# Substitutions in an antibody Fv modelled against ThiS

The target is thiamine biosynthesis protein ThiS from Chloroflexota.

Target sequence: MQIQVVLHAVLREKLPPQARGRAVLTLPEGAALRDVLAQLNLDRHVTCAVNGRVQRDLSTPLRDGDEVHCFRAAGGGCLSL

Starting Fv, with heavy (HC) and light (LC) chains each numbered sequentially: VH: QVQLQESGPGLVKPSETLSLTCTVSGFSASDASIHWVRQAPGKGLEWLGVIHYGSPPEYNTPFTSRLTISVDTSKNQFSLKLSSVTAADTAVYYCARDEGLALDHWGQGTLVTVSS VL: EIVLTQSPDFQSVTPKEKVTITCRASQSVYRMLHWYQQKPDQSPKLLIKHANQLESGIPSRFSGSGSGTDFTLTINSLEAEDAATYYCQQSDRDELTFGQGTKLEIK

The predicted pose of the binder on its target:
Amino acid sequence: MQIQVVLHAVLREKLPPQARGRAVLTLPEGAALRDVLAQLNLDRHVTCAVNGRVQRDLSTPLRDGDEVHCFRAAGGGCLSL
Amino acid sequence: QVQLQESGPGLVKPSETLSLTCTVSGFSASDASIHWVRQAPGKGLEWLGVIHYGSPPEYNTPFTSRLTISVDTSKNQFSLKLSSVTAADTAVYYCARDEGLALDHWGQGTLVTVSS
Amino acid sequence: EIVLTQSPDFQSVTPKEKVTITCRASQSVYRMLHWYQQKPDQSPKLLIKHANQLESGIPSRFSGSGSGTDFTLTINSLEAEDAATYYCQQSDRDELTFGQGTKLEIK
Repeated sequence: MQIQVVLHAVLREKLPPQARGRAVLTLPEGAALRDVLAQLNLDRHVTCAVNGRVQRDLSTPLRDGDEVHCFRAAGGGCLSL
Repeated sequence: QVQLQESGPGLVKPSETLSLTCTVSGFSASDASIHWVRQAPGKGLEWLGVIHYGSPPEYNTPFTSRLTISVDTSKNQFSLKLSSVTAADTAVYYCARDEGLALDHWGQGTLVTVSS
Repeated sequence: EIVLTQSPDFQSVTPKEKVTITCRASQSVYRMLHWYQQKPDQSPKLLIKHANQLESGIPSRFSGSGSGTDFTLTINSLEAEDAATYYCQQSDRDELTFGQGTKLEIK
């Protein structure tokens, strides 16, 4: 399956600069949110939204064409996005 | 280059509090999740907990009443405190960085001996 | 808690031989299973992440396979420097766990 990923703020450093924080991941059928974190070398405290809805459970299943936005909560404050 | 280094007193008396620091370089403490892992002499690896700046720490269940993990981003340092120690807490203590849900870099470890 | 059981606990091996170490999880951990090498008096070193992805700088004689509950670390042609203890570790749950370790010695 193919997953659209958008990395925000400092997380964009996990991708080449020319990607501008965007990637398309090819994941096996049955992949979950954990597979996105693993493939992009994101740590367990990265927050992700799948199709605009924040998902706290790394077991959240993904479907072909899903859009995943990954961001980090700002220390002691609001999200920087 | 990424480096982590544990430091602490080496010897702690029973019933007292064990205090360690992990100083990191090559990345910002505010951008990382850091795990603490210990290894008793001749034994396996035991996960203690994890912290990321801006989130509450998470602890391994047996340690929830005795363990405090914290971060000071201005010093690029993580800290561990383990209260009410016994001889069973004698171990090498490691800090390690979480990348892609794996522990990709480890400190050299510091031995803490609990003895009278 | 996810229990990881390694086999064997100990193996004495001859250089150039193929070595296989197994790790069995008590519940599925999908592909969130990692392998570490620890030489005497050293910290653990990540070898393989996500079941089968070789970490940068690790020799290609190391490989990993498996998913779900059954995982394997393979050393295709053992070298003397591979004498160490090997640990599997899962990160699928919030509470991380390690296998008990497999010690390899050179004959």

Every structure and every effect on binding described here is computed by a predictive model, and none is measured.

## LC p.Arg31Phe

In the starting design, which is the first reference, LC Arg31 in CDR-L1 forms a salt bridge with target Asp35. With phenylalanine there, predicted affinity decreases sharply. The model cannot place the variant reliably, but a likely cost is that an uncharged ring cannot pair with the carboxylate.

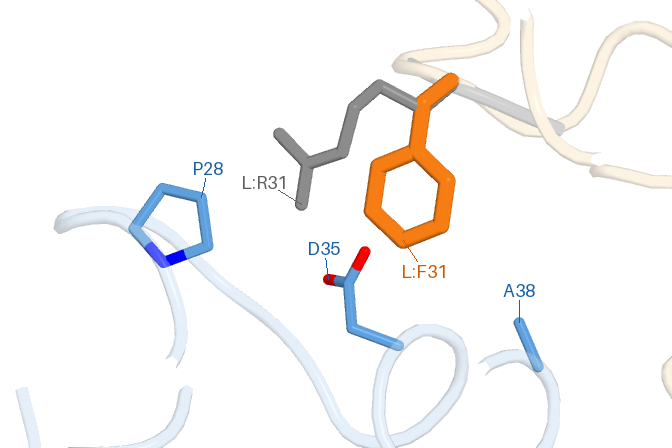
LC p.Arg31Phe laid onto the reference pose, with the old side chain gray, the new one orange, and target Pro28, Asp35 and Ala38 blue. Here and below, any dashes link polar atoms that lie close in one sampled model; the text goes by what most predictions agree on, which may be fewer bonds.

## LC p.Ser91Trp

Tryptophan replaces LC Ser91, a CDR-L3 residue that only grazes target Arg44. The variant is less likely to bind, by the model. Its binding geometry is uncertain; the indole may be too large for the space beside that arginine.

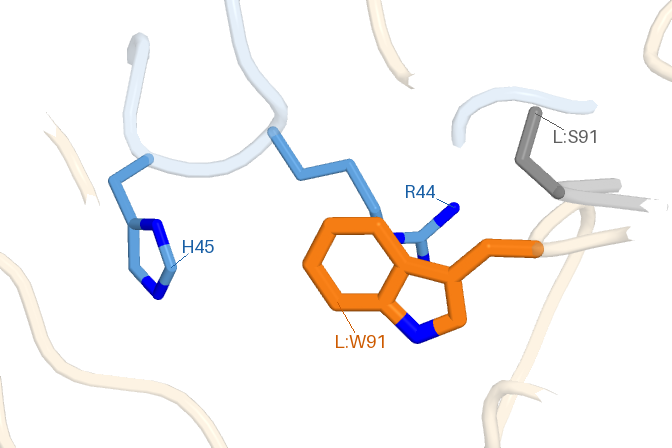
LC p.Ser91Trp with target Arg44 and His45.

## HC p.Ser33Val, HC p.Glu99Gly and LC p.Arg31Phe

HC Ser33 in CDR-H1 hydrogen-bonds to target Asp43 and His45, while HC Glu99 in CDR-H3 and LC Arg31 form salt bridges with target Lys14 and Asp35, respectively. Predicted affinity is lower with all three replaced, and no dependable pose emerges. Each substitution removes a polar group, yet the drop is smaller than with LC p.Arg31Phe alone, which the contacts do not explain.

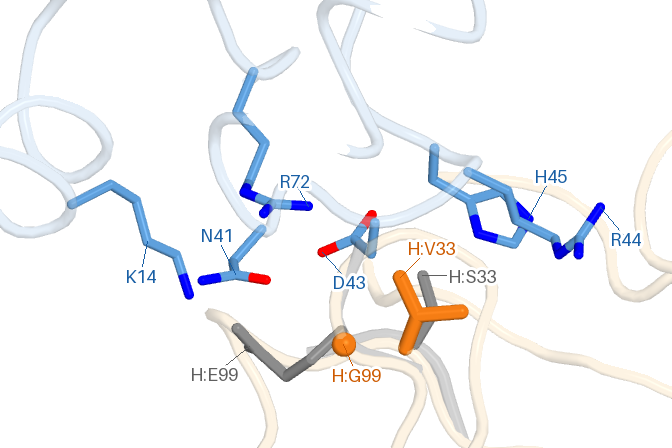
HC p.Ser33Val and HC p.Glu99Gly on the reference pose, with target Lys14, Asn41, Asp43 and His45.

## HC p.Ser33Phe

This substitution changes only HC Ser33, which lies against target Asp43 and hydrogen-bonds to it and to His45. Phenylalanine is expected to hurt. The new contacts are unresolved, but the ring has no hydroxyl to offer and probably crowds this polar target loop.

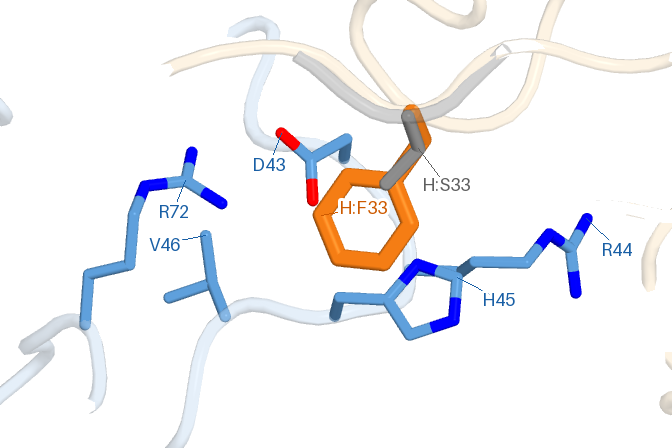
HC p.Ser33Phe on the reference pose, with target Asp43, Arg44, His45 and Arg72.

## HC p.His52Ser

HC His52 in CDR-H2 rests against target His45 and Arg72. With serine in its place, predicted affinity increases, and this variant becomes the reference.

HC Ser52 still touches target His45 and now hydrogen-bonds to it. Other contacts appear too: HC Ser55 leans on target His45, HC Glu58 hydrogen-bonds to the same residue, and HC Asp98 packs against target Arg44. The smaller polar side chain plausibly lets this target loop settle closer to the HC.

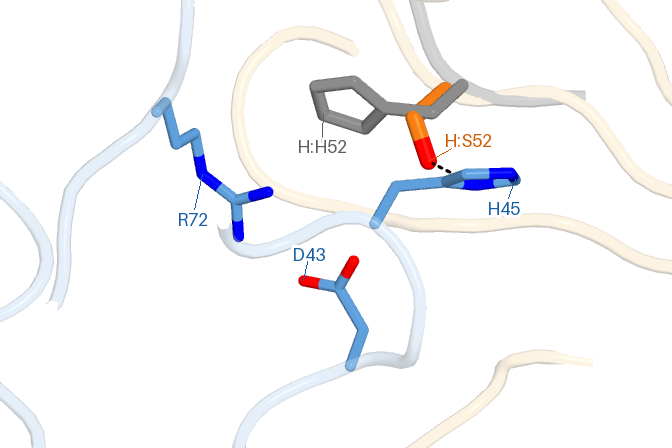
HC p.His52Ser with target Asp43, His45 and Arg72.

## HC p.Ala32Tyr

HC Ala32 in CDR-H1 makes only glancing contact with target Asp43 and Arg72. Tyrosine leaves predicted affinity far lower than that of the new reference. The model finds no convincing complex. A large ring here may disturb the neighbouring HC Asp31 and Ser33, both of which engage the target, so light contact need not mean spare room.

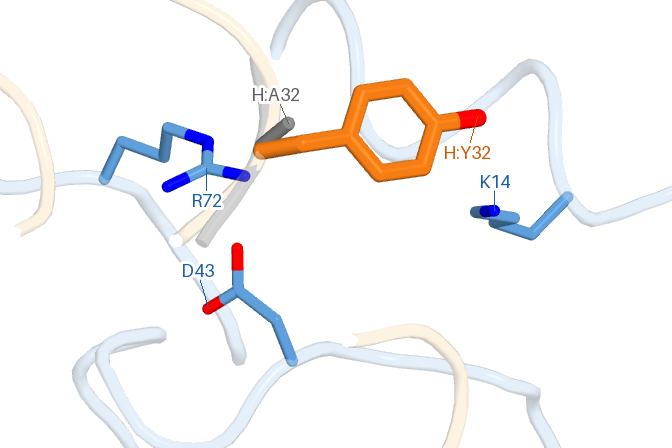
HC p.Ala32Tyr with target Lys14, Asp43 and Arg72.

## HC p.Val50Tyr

HC Val50 in CDR-H2 sits against target Arg44 and His45. The tyrosine variant is much less likely to bind, by the model, and its placement is unreliable. Valine seems to supply a compact supporting surface, whereas tyrosine could intrude on the space the target loop occupies.

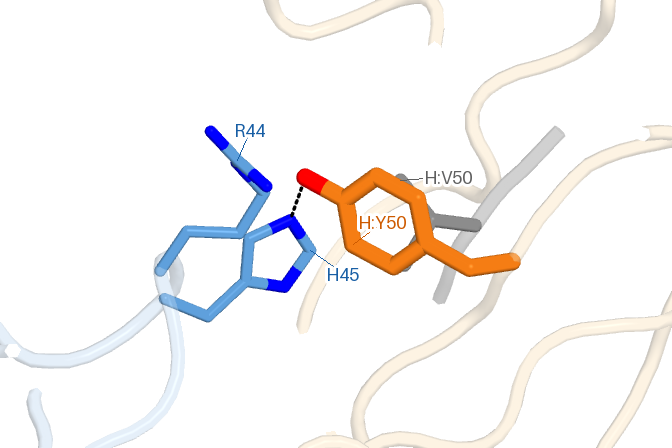
HC p.Val50Tyr with target Arg44 and His45.

## HC p.Ser33Gly, LC p.Asp92Ser and LC p.Arg93Pro

HC Ser33 hydrogen-bonds to target Asp43 and His45; in CDR-L3, LC Asp92 pairs with target Arg34 and LC Arg93 brushes target Arg44. Together, the substitutions are expected to hurt greatly. There is no trustworthy structure to inspect. The missing hydroxyl, the missing charge and a proline-constrained backbone could each contribute, and this variant cannot separate them.

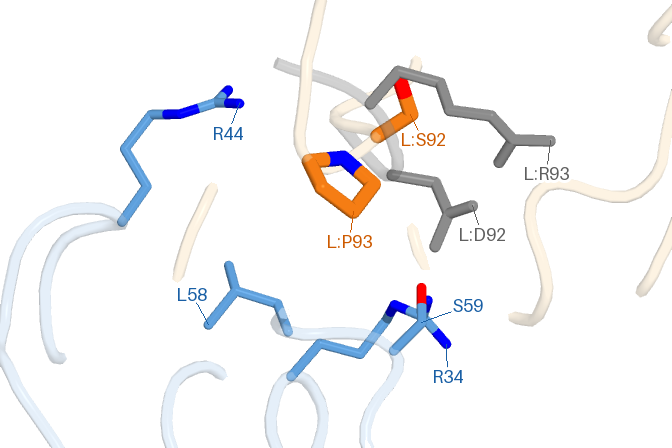
LC p.Arg93Pro and LC p.Asp92Ser with target Arg34, Arg44, Leu58 and Ser59.

## LC p.Met32Val

LC Met32 in CDR-L1 lies across Arg34 and Ala38 on the target helix. Predicted affinity decreases steeply with valine, and the pose becomes uncertain. Hydrophobicity alone is apparently insufficient: a short, branched side chain probably cannot reach along the helix as flexible methionine does.

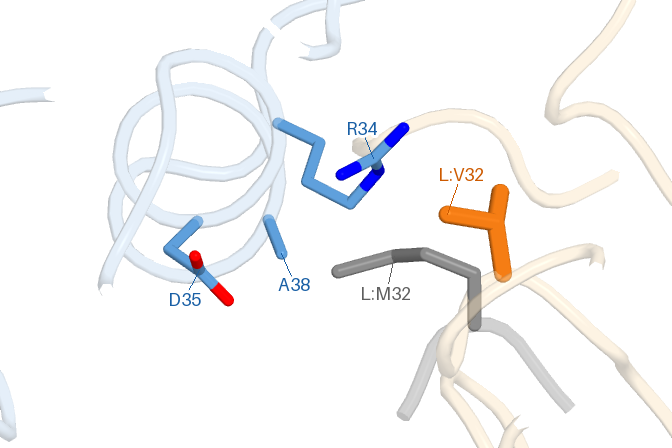
LC p.Met32Val with target Arg34, Asp35 and Ala38.

## HC p.Asp31Glu, HC p.Leu101Tyr and LC p.Tyr30Lys

HC Asp31 touches target Val10 and makes a backbone hydrogen bond with target Arg72. HC Leu101 in CDR-H3 nestles among target Arg34, Leu37 and Arg44, and LC Tyr30 in CDR-L1 rests on target Arg34. For the combined variant, predicted affinity is much lower.

The model does not settle on an arrangement. Tyrosine may overfill the leucine's site, and lysine may repel target Arg34, but neither effect is isolated.

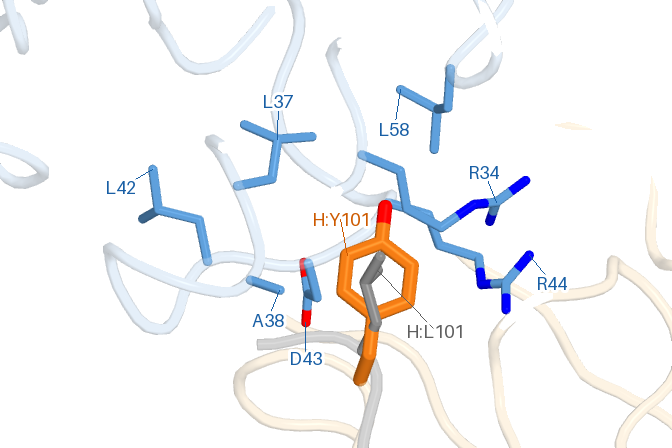
HC p.Leu101Tyr with target Arg34, Leu37, Ala38 and Arg44.

## LC p.Asp92Ser

Here LC Asp92, the salt-bridge partner of target Arg34, is replaced on its own. By the model, the variant is far less likely to bind, with no well-defined interface. Serine is polar but neutral, so the negative charge appears to matter. This substitution could by itself account for the large drop in the earlier combination containing it.

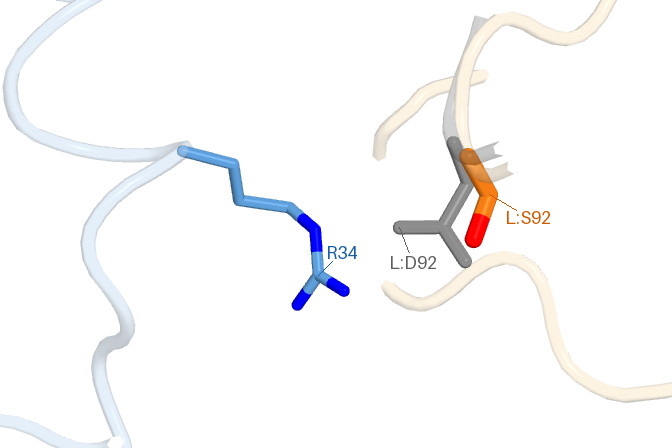
LC p.Asp92Ser on the reference pose, with target Arg34.

## HC p.Ser33Asp, HC p.Gly100Asp and HC p.Asp104Leu

HC Ser33 bonds to target Asp43 and His45. In CDR-H3, HC Gly100 shares a backbone-to-backbone hydrogen bond with target Leu42, while HC Asp104 has no consistent target contact. Predicted affinity decreases markedly when all three change.

The resulting contacts cannot be read with confidence. New carboxylates near target Asp43 may be repelled, and replacing glycine may strain the backbone pairing, though the share of each substitution is unknown.

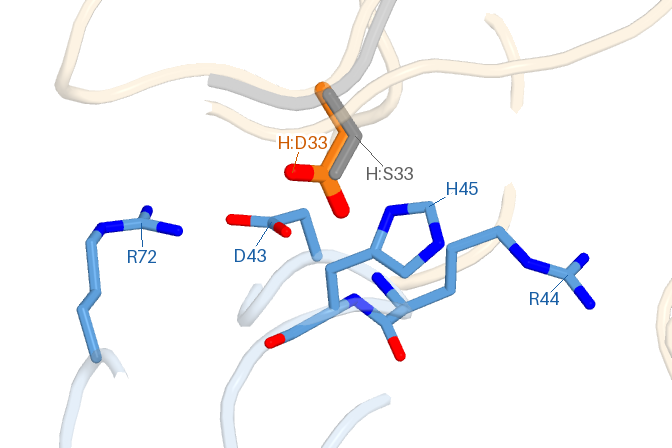
HC p.Ser33Asp on the reference pose, with target Asp43, Arg44, His45 and Arg72.

## HC p.Asp98Leu

HC Asp98 in CDR-H3 is in close contact with target Asp43 and Arg44. Leucine is expected to hurt severely, and the model gives no reliable placement. Leucine branches much as aspartate does, so the likely problem is a somewhat larger, nonpolar group among charged residues, with nothing to offset the arginine.

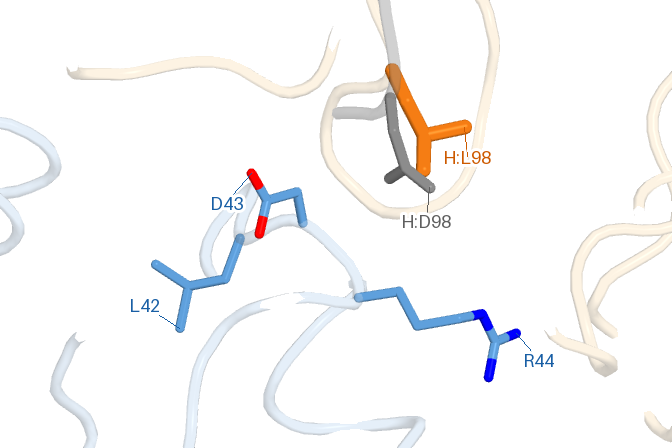
HC p.Asp98Leu with target Leu42, Asp43 and Arg44.

## HC p.Asp98Glu

The same aspartate, beside target Asp43 and Arg44, is now lengthened by a methylene. Predicted affinity is lower, though the drop is smaller than with leucine.

HC Glu98 forms a salt bridge with target Arg44 and hydrogen-bonds to its backbone, but also brings its negative charge close to target Asp43. HC Ser33 gains a backbone hydrogen bond with that aspartate. Meanwhile, HC Asp31 loses its backbone bond with target Arg72, and target His45 loses its packing with HC Val50 and its hydrogen bond with HC Ser52. The charge seems suitable, but the extra length probably adds repulsion and shifts the loop.

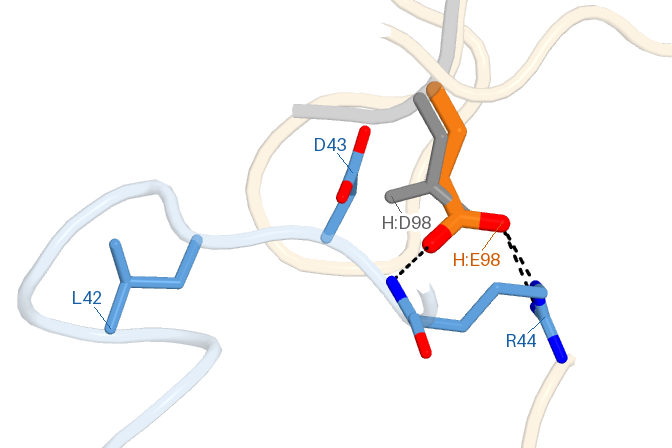
HC p.Asp98Glu with target Leu42, Asp43 and Arg44.

## HC p.Gly54Leu

HC Gly54 in CDR-H2 skims the target stretch from Ala73 to Gly76. With leucine, the design is less likely to bind, by the model. HC Leu54 does pack against target Ala74 and form a backbone-to-backbone hydrogen bond with target Gly75, so the contacts do not explain the result. The CDR loop may prefer the backbone freedom of glycine.

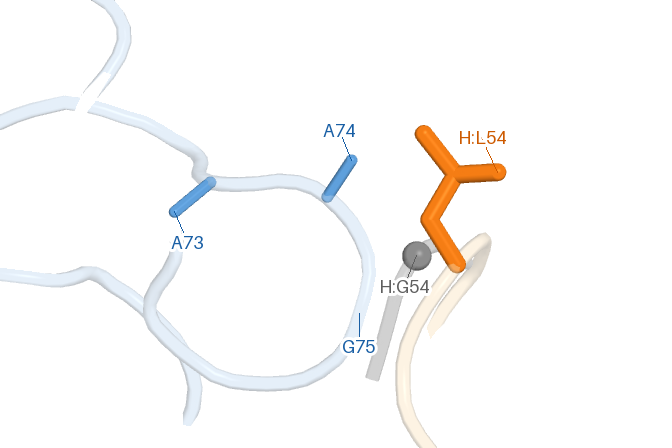
HC p.Gly54Leu with target Ala73, Ala74 and Gly75.

## HC p.Ser33Ala, HC p.Asp98Lys and LC p.Tyr30Lys

In the reference, HC Ser33 engages target Asp43 and His45, HC Asp98 meets target Asp43 and Arg44, and LC Tyr30 lies on target Arg34. This combination has a far lower predicted affinity and no credible pose. Both lysines would sit near target arginines, and alanine lacks the serine hydroxyl; any of these changes might contribute.

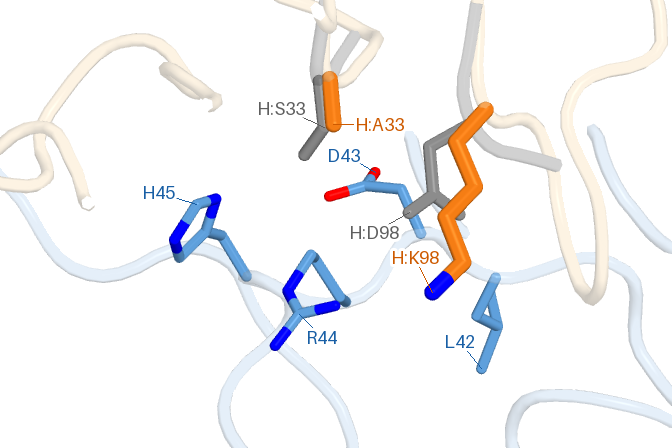
HC p.Ser33Ala and HC p.Asp98Lys on the reference pose, with target Leu42, Asp43, Arg44 and His45.

## HC p.Ser55Val, HC p.Glu99Ser and LC p.Asp94Thr

HC Ser55 in CDR-H2 touches target His45, and HC Glu99 pairs with target Lys14. LC Asp94 in CDR-L3 has a salt bridge and a backbone hydrogen bond with target Arg44. Predicted affinity is higher with these substitutions, and all three join HC p.His52Ser in the reference.

HC Val55 keeps the contact with target His45. HC Ser99 only grazes target Asn41 and Leu42, and LC Thr94 scarcely reaches target Arg44, so the former salt bridges appear dispensable in this combination. The contacts do not account for the gain. Valine may suit the histidine ring better, or shedding charges may ease desolvation, but no single substitution can be credited.

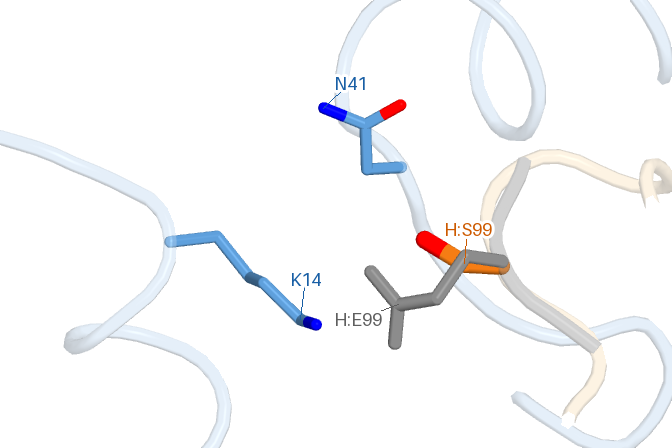
HC p.Glu99Ser with target Lys14 and Asn41.

## LC p.Tyr30His

LC Tyr30, which rests on target Arg34, is exchanged for a smaller ring. Histidine is expected to help, and the substitution is carried forward. LC His30 makes only faint contact with target Arg34, and HC Ser52 loses its hydrogen bond to target His45. These changes offer no clear reason for the gain, but they suggest that the tyrosine's packing is not essential.

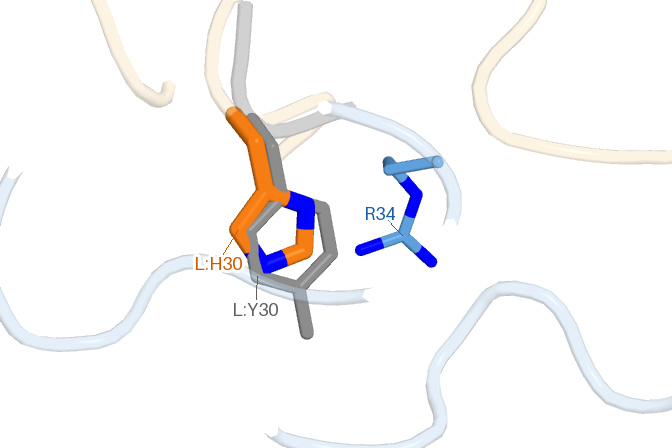
LC p.Tyr30His with target Arg34.

## The resulting design and what the predictions favor

The best design of the series carries HC p.His52Ser, HC p.Ser55Val, HC p.Glu99Ser, LC p.Tyr30His and LC p.Asp94Thr. Its predicted affinity is far higher than that of the starting Fv, and its interface is modelled with confidence.

Final sequence: VH: QVQLQESGPGLVKPSETLSLTCTVSGFSASDASIHWVRQAPGKGLEWLGVISYGVPPEYNTPFTSRLTISVDTSKNQFSLKLSSVTAADTAVYYCARDSGLALDHWGQGTLVTVSS VL: EIVLTQSPDFQSVTPKEKVTITCRASQSVHRMLHWYQQKPDQSPKLLIKHANQLESGIPSRFSGSGSGTDFTLTINSLEAEDAATYYCQQSDRTELTFGQGTKLEIK

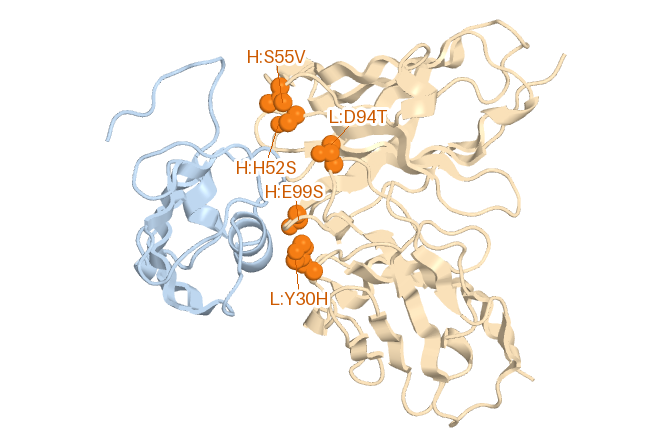
The whole final complex, with the target pale blue, the binder pale orange and the side chains that differ from the start as orange spheres.

Around the target loop from Leu42 to His45, the predictions favor compact HC side chains. HC Ser33 supplies hydrogen bonds, HC Val50 supports target Arg44 and His45, and HC Asp98 pairs with target Arg44, where aspartate is preferred to both glutamate and leucine. Serine is favored over histidine at HC position 52; in the final model it touches target His45 and hydrogen-bonds to target Arg72. HC Gly100 provides a backbone bond and HC Leu101 spans target Arg34 and Arg44. Both look worth keeping, although they are changed only in combinations.

Along the target helix, the model favors complementary charges and a long, flexible nonpolar side chain: LC Arg31 for target Asp35, LC Asp92 for target Arg34, and LC Met32 across target Arg34 and Ala38. Histidine is preferred to tyrosine at LC position 30. LC Lys49 and LC His50 contact target Asn41 and Ala38, respectively, but remain untested. HC Val55, HC Ser99 and LC Thr94 are favored as a set.

The predictions argue against large aromatic residues at HC positions 32, 33 and 50 and LC position 91, against leucine at HC position 54 or valine at LC position 32, and against removing the charges that face the helix. An added contact does not guarantee higher predicted affinity, and some salt bridges can be given up, so each is best judged by its location and fit.